Engineer: The target is an integron cassette protein from Vibrionaceae: MAKHKKYDMLLAKADNMDLVILLKYQSNYTWSKSPNAYPPNNDYTIGFLCLPKHEEACLGALNGTKIQIREGEGDWVEVELDSKWKKTEWYMSEHFDSRTVN

The starting binder is a nanobody: EVQLVESGGGLVQPGGSLRLSCAASGRTFSDYIMAWFRQAPGQEREFVAGINGDGSTKLYADSVRGRFTNSRDNSKNTLYLQMNSLRAEDTAVYYCAAVLDDDGPVGIKPRDYTYWGQGTLVTVSS

This is the structural model for those sequences.
């Protein structure tokens, strides 16, 4: 039968229950933090997972705020982020710091 | 094995624009994280811009923020760098770099990248 609509996110969340779930309705422009324990099995929302330390930056970037990241003690770089979630990105790694830029 | 060839370098006046291209051959282009680095005489290679396989994440050094735009066309196996508002300090050899996009975020250090082009010279002079 059909896979869960957010299958890869579901697996990642099951592997790390501390991950933050961000959601947006397809009809809306605004992302918000989800209180749900797992990503919802539907087509009318878009999901995005990140480590708790990256919640503010990811939510900001998805809602149009400029953000920066750095790896370890390296220089800060500006990030352009779209809504396509990937498990291998910086927001899934403790080796990055992130911040919003006003 | 991936081969990278940069083009589009040249002499340009301050405030001018230039578009660099990096043609990739060998393996599937969309499987690679791509980046631009530059090196001025007596300096280490400096990160300029990076982009993941499908373009969903793009990174820019503070020194080029708002002036340079990194993009890729996976149907043409080509990476682009649009450079606007060029300054004398942008004078450098610009390198295209690639690494397999299989287990990490877009790297910002030269050692994060496996394949390198030969570079294209950009000179910004008054």
């Amino acid at each position: 039968m059909a896979k869960h609509k957010k299958y890869d996110m579901l697996l990642a969340k099951a592997d790390n229950m501390d991950l933050v779930i961000l959601l947006k309705y397809q009809s809306n422009y605004t992302w918000s933090k989800s209180p749900n324990a797992y990503p919802p099995n539907n087509d009318y929302t878009i999901g995005f997972l990140c480590l708790p330390k990256h919640e503010e930056a990811c939510l900001g970037a998805l809602n149009g705020t400029k953000i920066q990241i750095r790896e370890g003690e390296g220089d800060w770089v500006e990030v352009e982020l779209d809504s396509k979630w990937k498990k291998t990105e910086w927001y899934m790694s403790e080796h990055f710091d992130s911040r919003t830029v006003n | 094995e991936v081969q990278l060839v940069e083009s589009g370098g040249g002499l340009v006046q301050p405030g001018g624009s230039l578009r660099l291209s990096c043609a990739a051959s060998g393996r599937t282009f969309s499987d690679y994280i791509m980046a631009w680095f530059r090196q001025a005489p007596g300096q280490e290679r400096e990160f300029v811009a990076g982009i993941n396989g499908d373009g969903s994440t793009k990174l820019y050094a503070d020194s080029v923020r708002g002036r340079f735009t990194n993009s890729r066309d996976n149907s043409k196996n080509t990476l682009y760098l649009q450079m606007n508002s060029l300054r004398a300090e942008d004078t450098a050899v610009y390198y295209c770099a690639a690494v397999l996009d299989d287990d990490g975020p877009v790297g910002i250090k030269p050692r994060d990248y496996t394949y390198w082009g030969q570079g294209t010279l950009v000179t910004v002079s008054s």

Which part of the target are we looking at?

Analyst: The site spans target strand residues Q68 to E71, V77 to L81 and F96, plus loop residues W76, D82, K84, K86 and T88 to W90. Numbering is sequential along each chain, with no antibody scheme. All structures and binding changes here are computed, and none is confirmed by measurement. The starting design has no reliable pose on the target. It is our first reference, meaning the best design so far, on which each new design is built.

Engineer: In the model, does P105->F in the binder's CDR3 tighten or loosen the complex?

Analyst: It loosens the modelled complex. Neither version has a dependable pose, so contacts can't explain why. P105 stays.

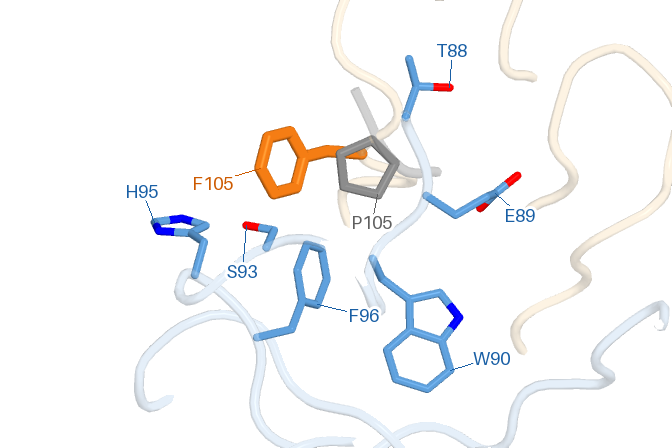
P105->F near target E89, W90 and F96, with the old side chain gray, the new one orange and target residues blue. The close-ups each come from a single predicted structure, whose polar contacts are dashed; the text follows the consensus of the predictions, so the two can differ.

Engineer: Is S56->V in CDR2 enhancing, neutral or detrimental for affinity?

Analyst: Detrimental, by prediction. A small polar side chain becomes branched and hydrophobic, but the binder still finds no settled position, so I can't point to a cause.

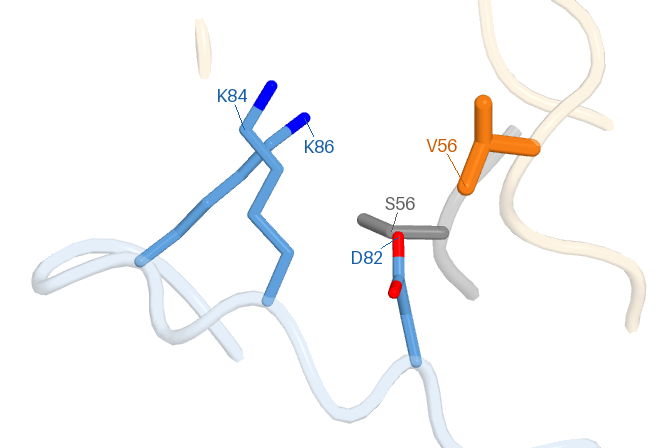
S56->V with target D82, K84 and K86.

Engineer: How do you rate P105->I, back in CDR3?

Analyst: Harmful to predicted binding, again without a trustworthy pose. Since aromatic and aliphatic replacements both lose, proline's restraint on the backbone may matter to this loop.

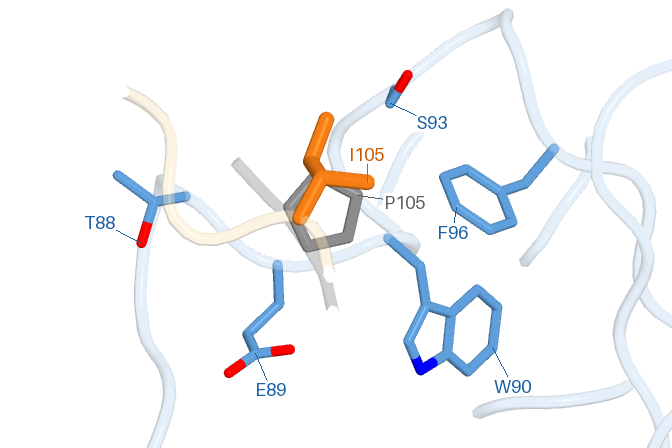
P105->I with target T88, E89, W90 and F96.

Engineer: Can I order G53->E in CDR2 without worrying about losing binding?

Analyst: Yes, predicted binding improves greatly, and a well-defined pose appears. Glycine has no side chain, whereas E53 lies against target K86 and forms a salt bridge with it. That pairing plausibly helps anchor the loop, despite the like charge of target E89 nearby. This design becomes the reference.

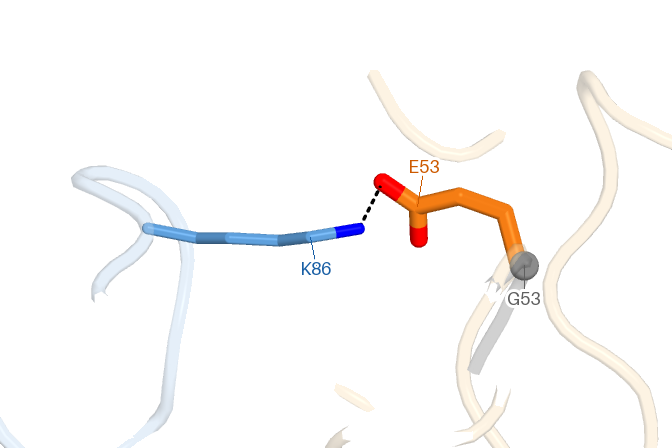
G53->E with target K86.

Engineer: How do D54->S and S56->D together, both in CDR2, affect the thermodynamic favourability of binding?

Analyst: It goes down sharply in the prediction, and the pose becomes uncertain. In the reference, binder D54 forms salt bridges with target K84 and K86, while S56 shares a backbone hydrogen bond with target D82. The edits remove an acid from the lysines and put one beside another acid. Either could hurt, and this design doesn't separate them.

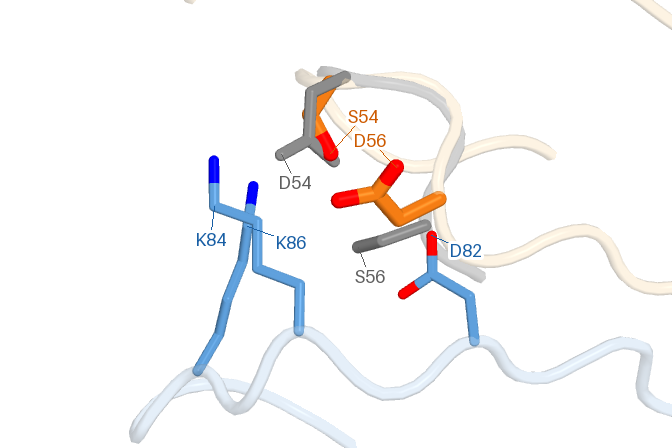
D54->S and S56->D laid onto the reference pose, with target D82, K84 and K86.

Engineer: Would G104->N with I108->F, both in CDR3, tighten or loosen the grip?

Analyst: Neither, the model suggests. Binder position 104 only grazes target T88 either way. I108 rests on target R70 and V77, and F108 extends that packing to I69, E71 and F96 but lacks the backbone hydrogen bond to E71. Binder D103 gains contact with T88, while K109 leaves E71. The gains and losses may cancel, and neither edit is kept.

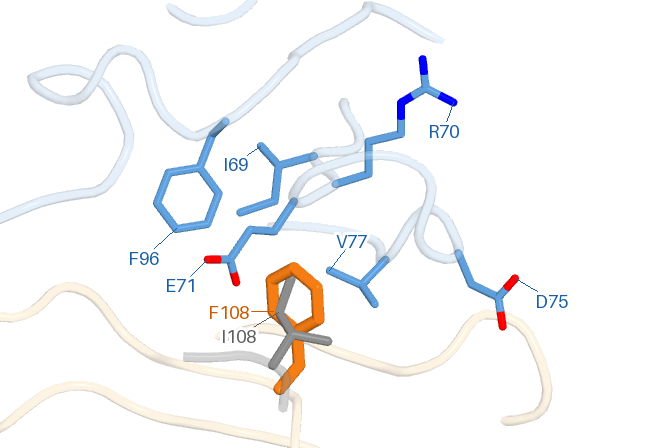
I108->F with target I69, R70, E71, V77 and F96.

Engineer: Does E53->L in CDR2 tighten or loosen the modelled complex?

Analyst: It loosens it in the model. Leucine gives up the salt bridge to target K86 and finds no lasting contact of its own. Binder T57 gains a hydrogen bond to target E89, and D103 meets T88, but these apparently don't compensate. I infer that position 53 needs the charge more than the bulk, and E53 stays.

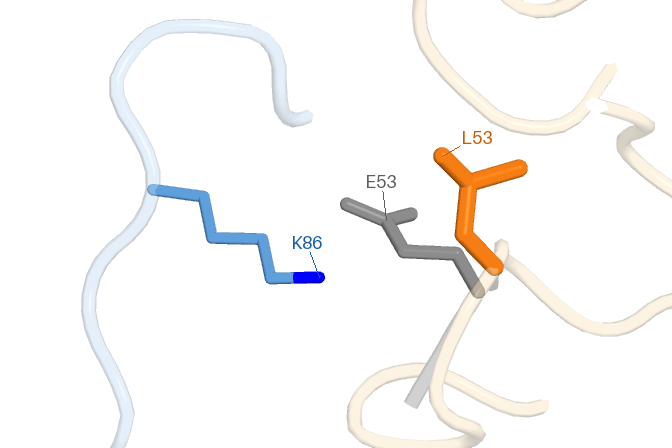
E53->L with target K86.

Engineer: Classify S56->G in CDR2 with I108->L in CDR3: enhancing, neutral or detrimental?

Analyst: Enhancing for predicted affinity, so both enter the reference. G56 keeps the backbone hydrogen bond with target D82. L108 still sits on target R70 and V77, though without the backbone bond to E71, and binder K109 also loses E71. Binder T57 gains a hydrogen bond to target E89, while E53 is no longer close to that acid and keeps its K86 salt bridge without the packing. Glycine's flexibility may let CDR2 settle better, but neither edit can be credited alone.

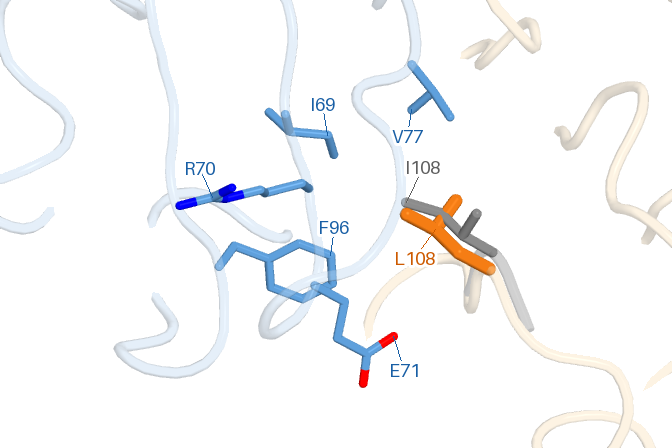
I108->L with target R70, E71, V77 and F96.

Engineer: Rate G56->H with T57->Y as a modification to CDR2.

Analyst: Very harmful, the prediction says, with no convincing pose left. In the reference, G56 bonds to the backbone of target D82, and T57 both touches and hydrogen-bonds to target E89. Two bulky rings probably don't fit where the chains run so close, though either might be responsible.

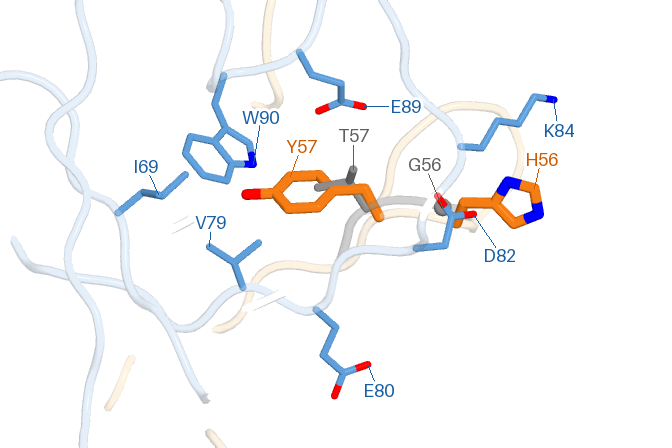
G56->H and T57->Y laid onto the reference pose, with target V79, D82, E89 and W90.

Engineer: Can I order V106->I in CDR3 without losing binding?

Analyst: Yes, binding is expected to hold steady. Both side chains merely brush target F96, so the extra carbon seems to have little to work with. Binder T57 picks up contact with target L81 to no clear benefit, and the reference keeps V106.

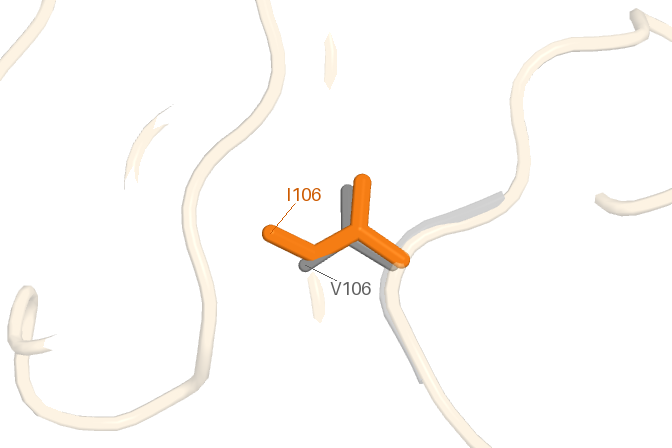
V106->I, with no target residue near enough to be drawn.

Engineer: What does L59->F in CDR2 do to the favourability of binding?

Analyst: It goes down in the calculation. L59 sits on a hydrophobic patch of target I69, V77 and V79. Phenylalanine keeps those and reaches W90, while binder L108 adds I69 and F96, and K109 regains E71. However, the hydrogen bonds from binder G56 to target D82 and from T57 to E89 disappear. The larger ring may push CDR2 out of alignment, at a cost the added packing doesn't repay.

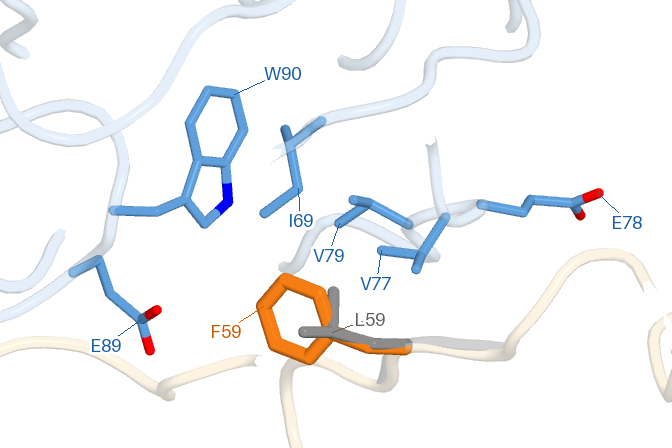
L59->F with target I69, V77, V79 and W90.

Engineer: Would T57->N in CDR2 tighten or loosen the grip on the target?

Analyst: Loosen it considerably, by prediction. Yet asparagine keeps both the hydrogen bond and the packing with target E89. Binder E53 comes near E89 again, which could add repulsion, but the contacts don't really explain so large a drop. T57 stays.

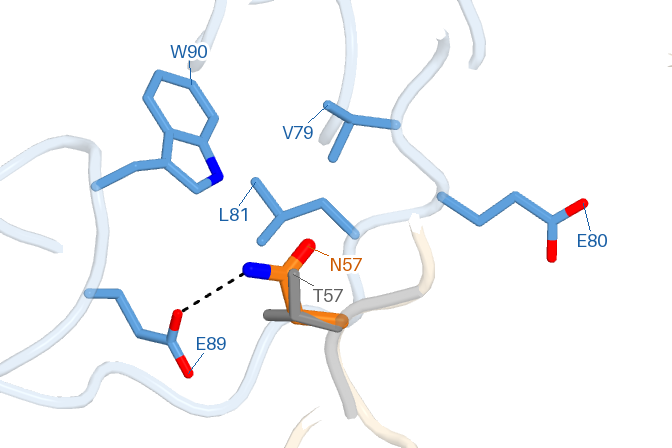
T57->N with target V79, L81, E89 and W90.

Engineer: In the model, does P105->L in CDR3 tighten or loosen the complex?

Analyst: It loosens the modelled complex greatly, and the binder no longer has a clear placement. In the reference, P105 nestles against target E89, W90 and F96. Leucine is hydrophobic too, as are phenylalanine and isoleucine, which lose on the starting design. Proline's compact ring and fixed backbone geometry are probably what suit this aromatic surface.

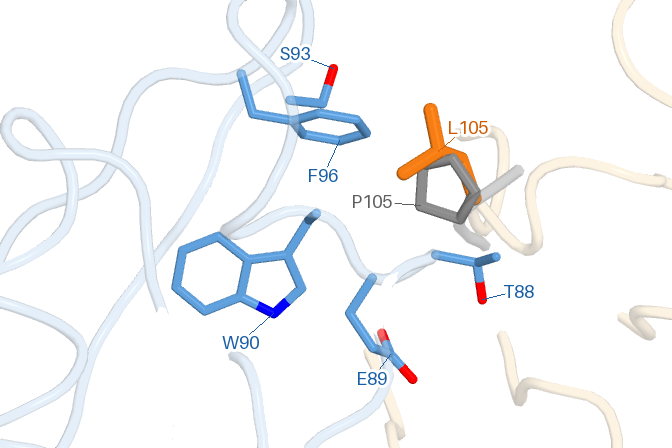
P105->L with target E89, W90 and F96.

Engineer: How would you classify L59->E in CDR2 for affinity?

Analyst: Strongly detrimental in the prediction, which yields no reliable pose. Leucine covers target I69, V77 and V79. A carboxylate there would likely have to shed water with no polar partner in return, so the acid that suits position 53 seems out of place here.

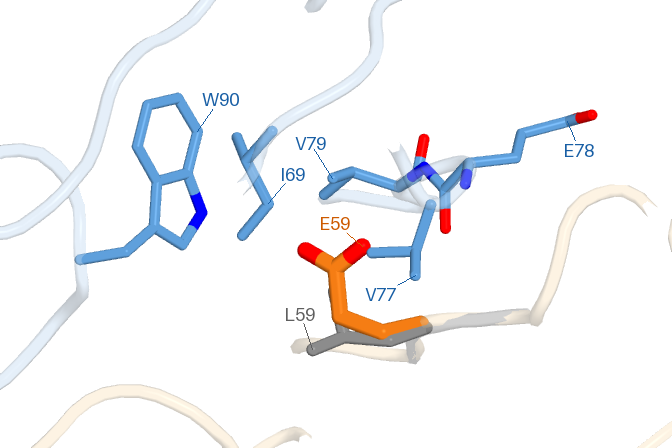
L59->E laid onto the reference pose, with target I69, V77 and V79.

Engineer: How do you rate D101->K in CDR3?

Analyst: Beneficial for predicted binding, and it joins the reference. Either residue only skims target T88, and lysine makes no new salt bridge to the target. Elsewhere, binder E53 regains its packing against target K86. The charge reversal might suit this acid-rich site from a distance or reshape CDR3, but direct contacts don't account for the gain.

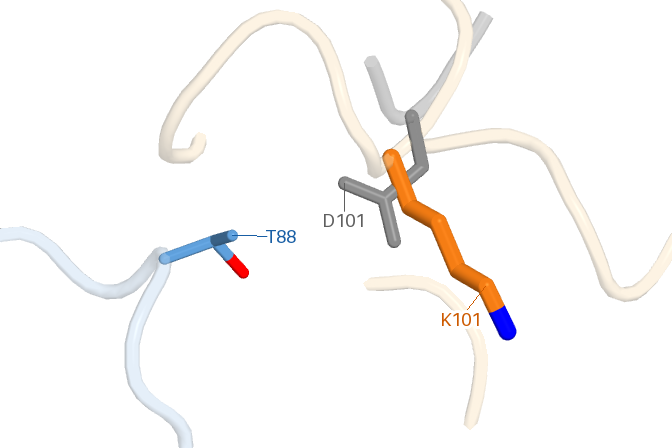
D101->K with target T88.

Engineer: Can I order D54->M in CDR2 with L108->F in CDR3 without worrying?

Analyst: No, predicted binding drops steeply. D54 bridges target K84 and K86 despite lying near D82, whereas methionine holds no stable contact. In this reference, L108 touches target R70, V77 and F96 and has a backbone hydrogen bond to E71. F108 adds packing on I69 and E71 but loses that bond. Binder K58 gains contact with target E80, but G56 loses its bond to D82, E53 its packing on K86, and L59 its contact with I69. I suspect the missing salt bridges, since F108 appears in an earlier neutral pair, but neither edit is isolated.

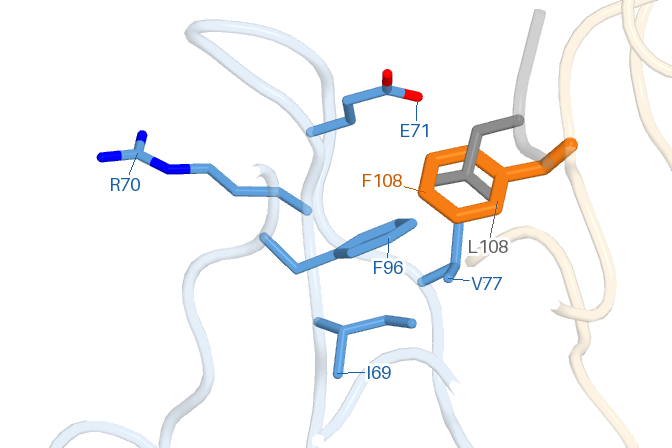
L108->F with target I69, R70, E71, V77 and F96.

Engineer: Which design comes out best overall?

Analyst: The one carrying G53->E, S56->G, D101->K and I108->L, which is predicted to bind far better than the start: EVQLVESGGGLVQPGGSLRLSCAASGRTFSDYIMAWFRQAPGQEREFVAGINEDGGTKLYADSVRGRFTNSRDNSKNTLYLQMNSLRAEDTAVYYCAAVLKDDGPVGLKPRDYTYWGQGTLVTVSS

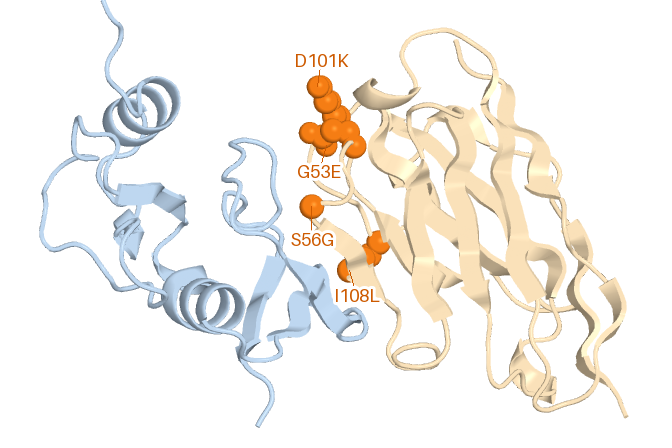
The whole final complex, with the target pale blue, the binder pale orange and side chains that differ from the start as orange spheres.

Engineer: So what does this target want from a binder?

Analyst: The predictions favour acids at binder positions 53 and 54, with E53 facing target K86 and D54 facing both K84 and K86. Next to them, binder G56, K58 and Y60 pair backbone to backbone with target D82, E80 and E78. That stretch does best with a small residue at 56 and with threonine at 57, which joins binder N52 in hydrogen-bonding to target E89.

For the hydrophobic surfaces, they favour leucine at 59 on target I69, V77 and V79, and proline at 105 against W90 and F96. Binder position 108 takes a hydrophobic side chain over target R70 and V77 and seems more tolerant of size. Lysine is preferred to aspartate at 101, for unclear reasons.

The predictions argue against removing those CDR2 acids, crowding positions 56 and 57, swapping T57 even for asparagine, putting an acid or an aromatic ring at 59, or replacing P105 with a larger hydrophobe. Extra packing appears to be a poor trade when it costs the salt bridges and hydrogen bonds along CDR2.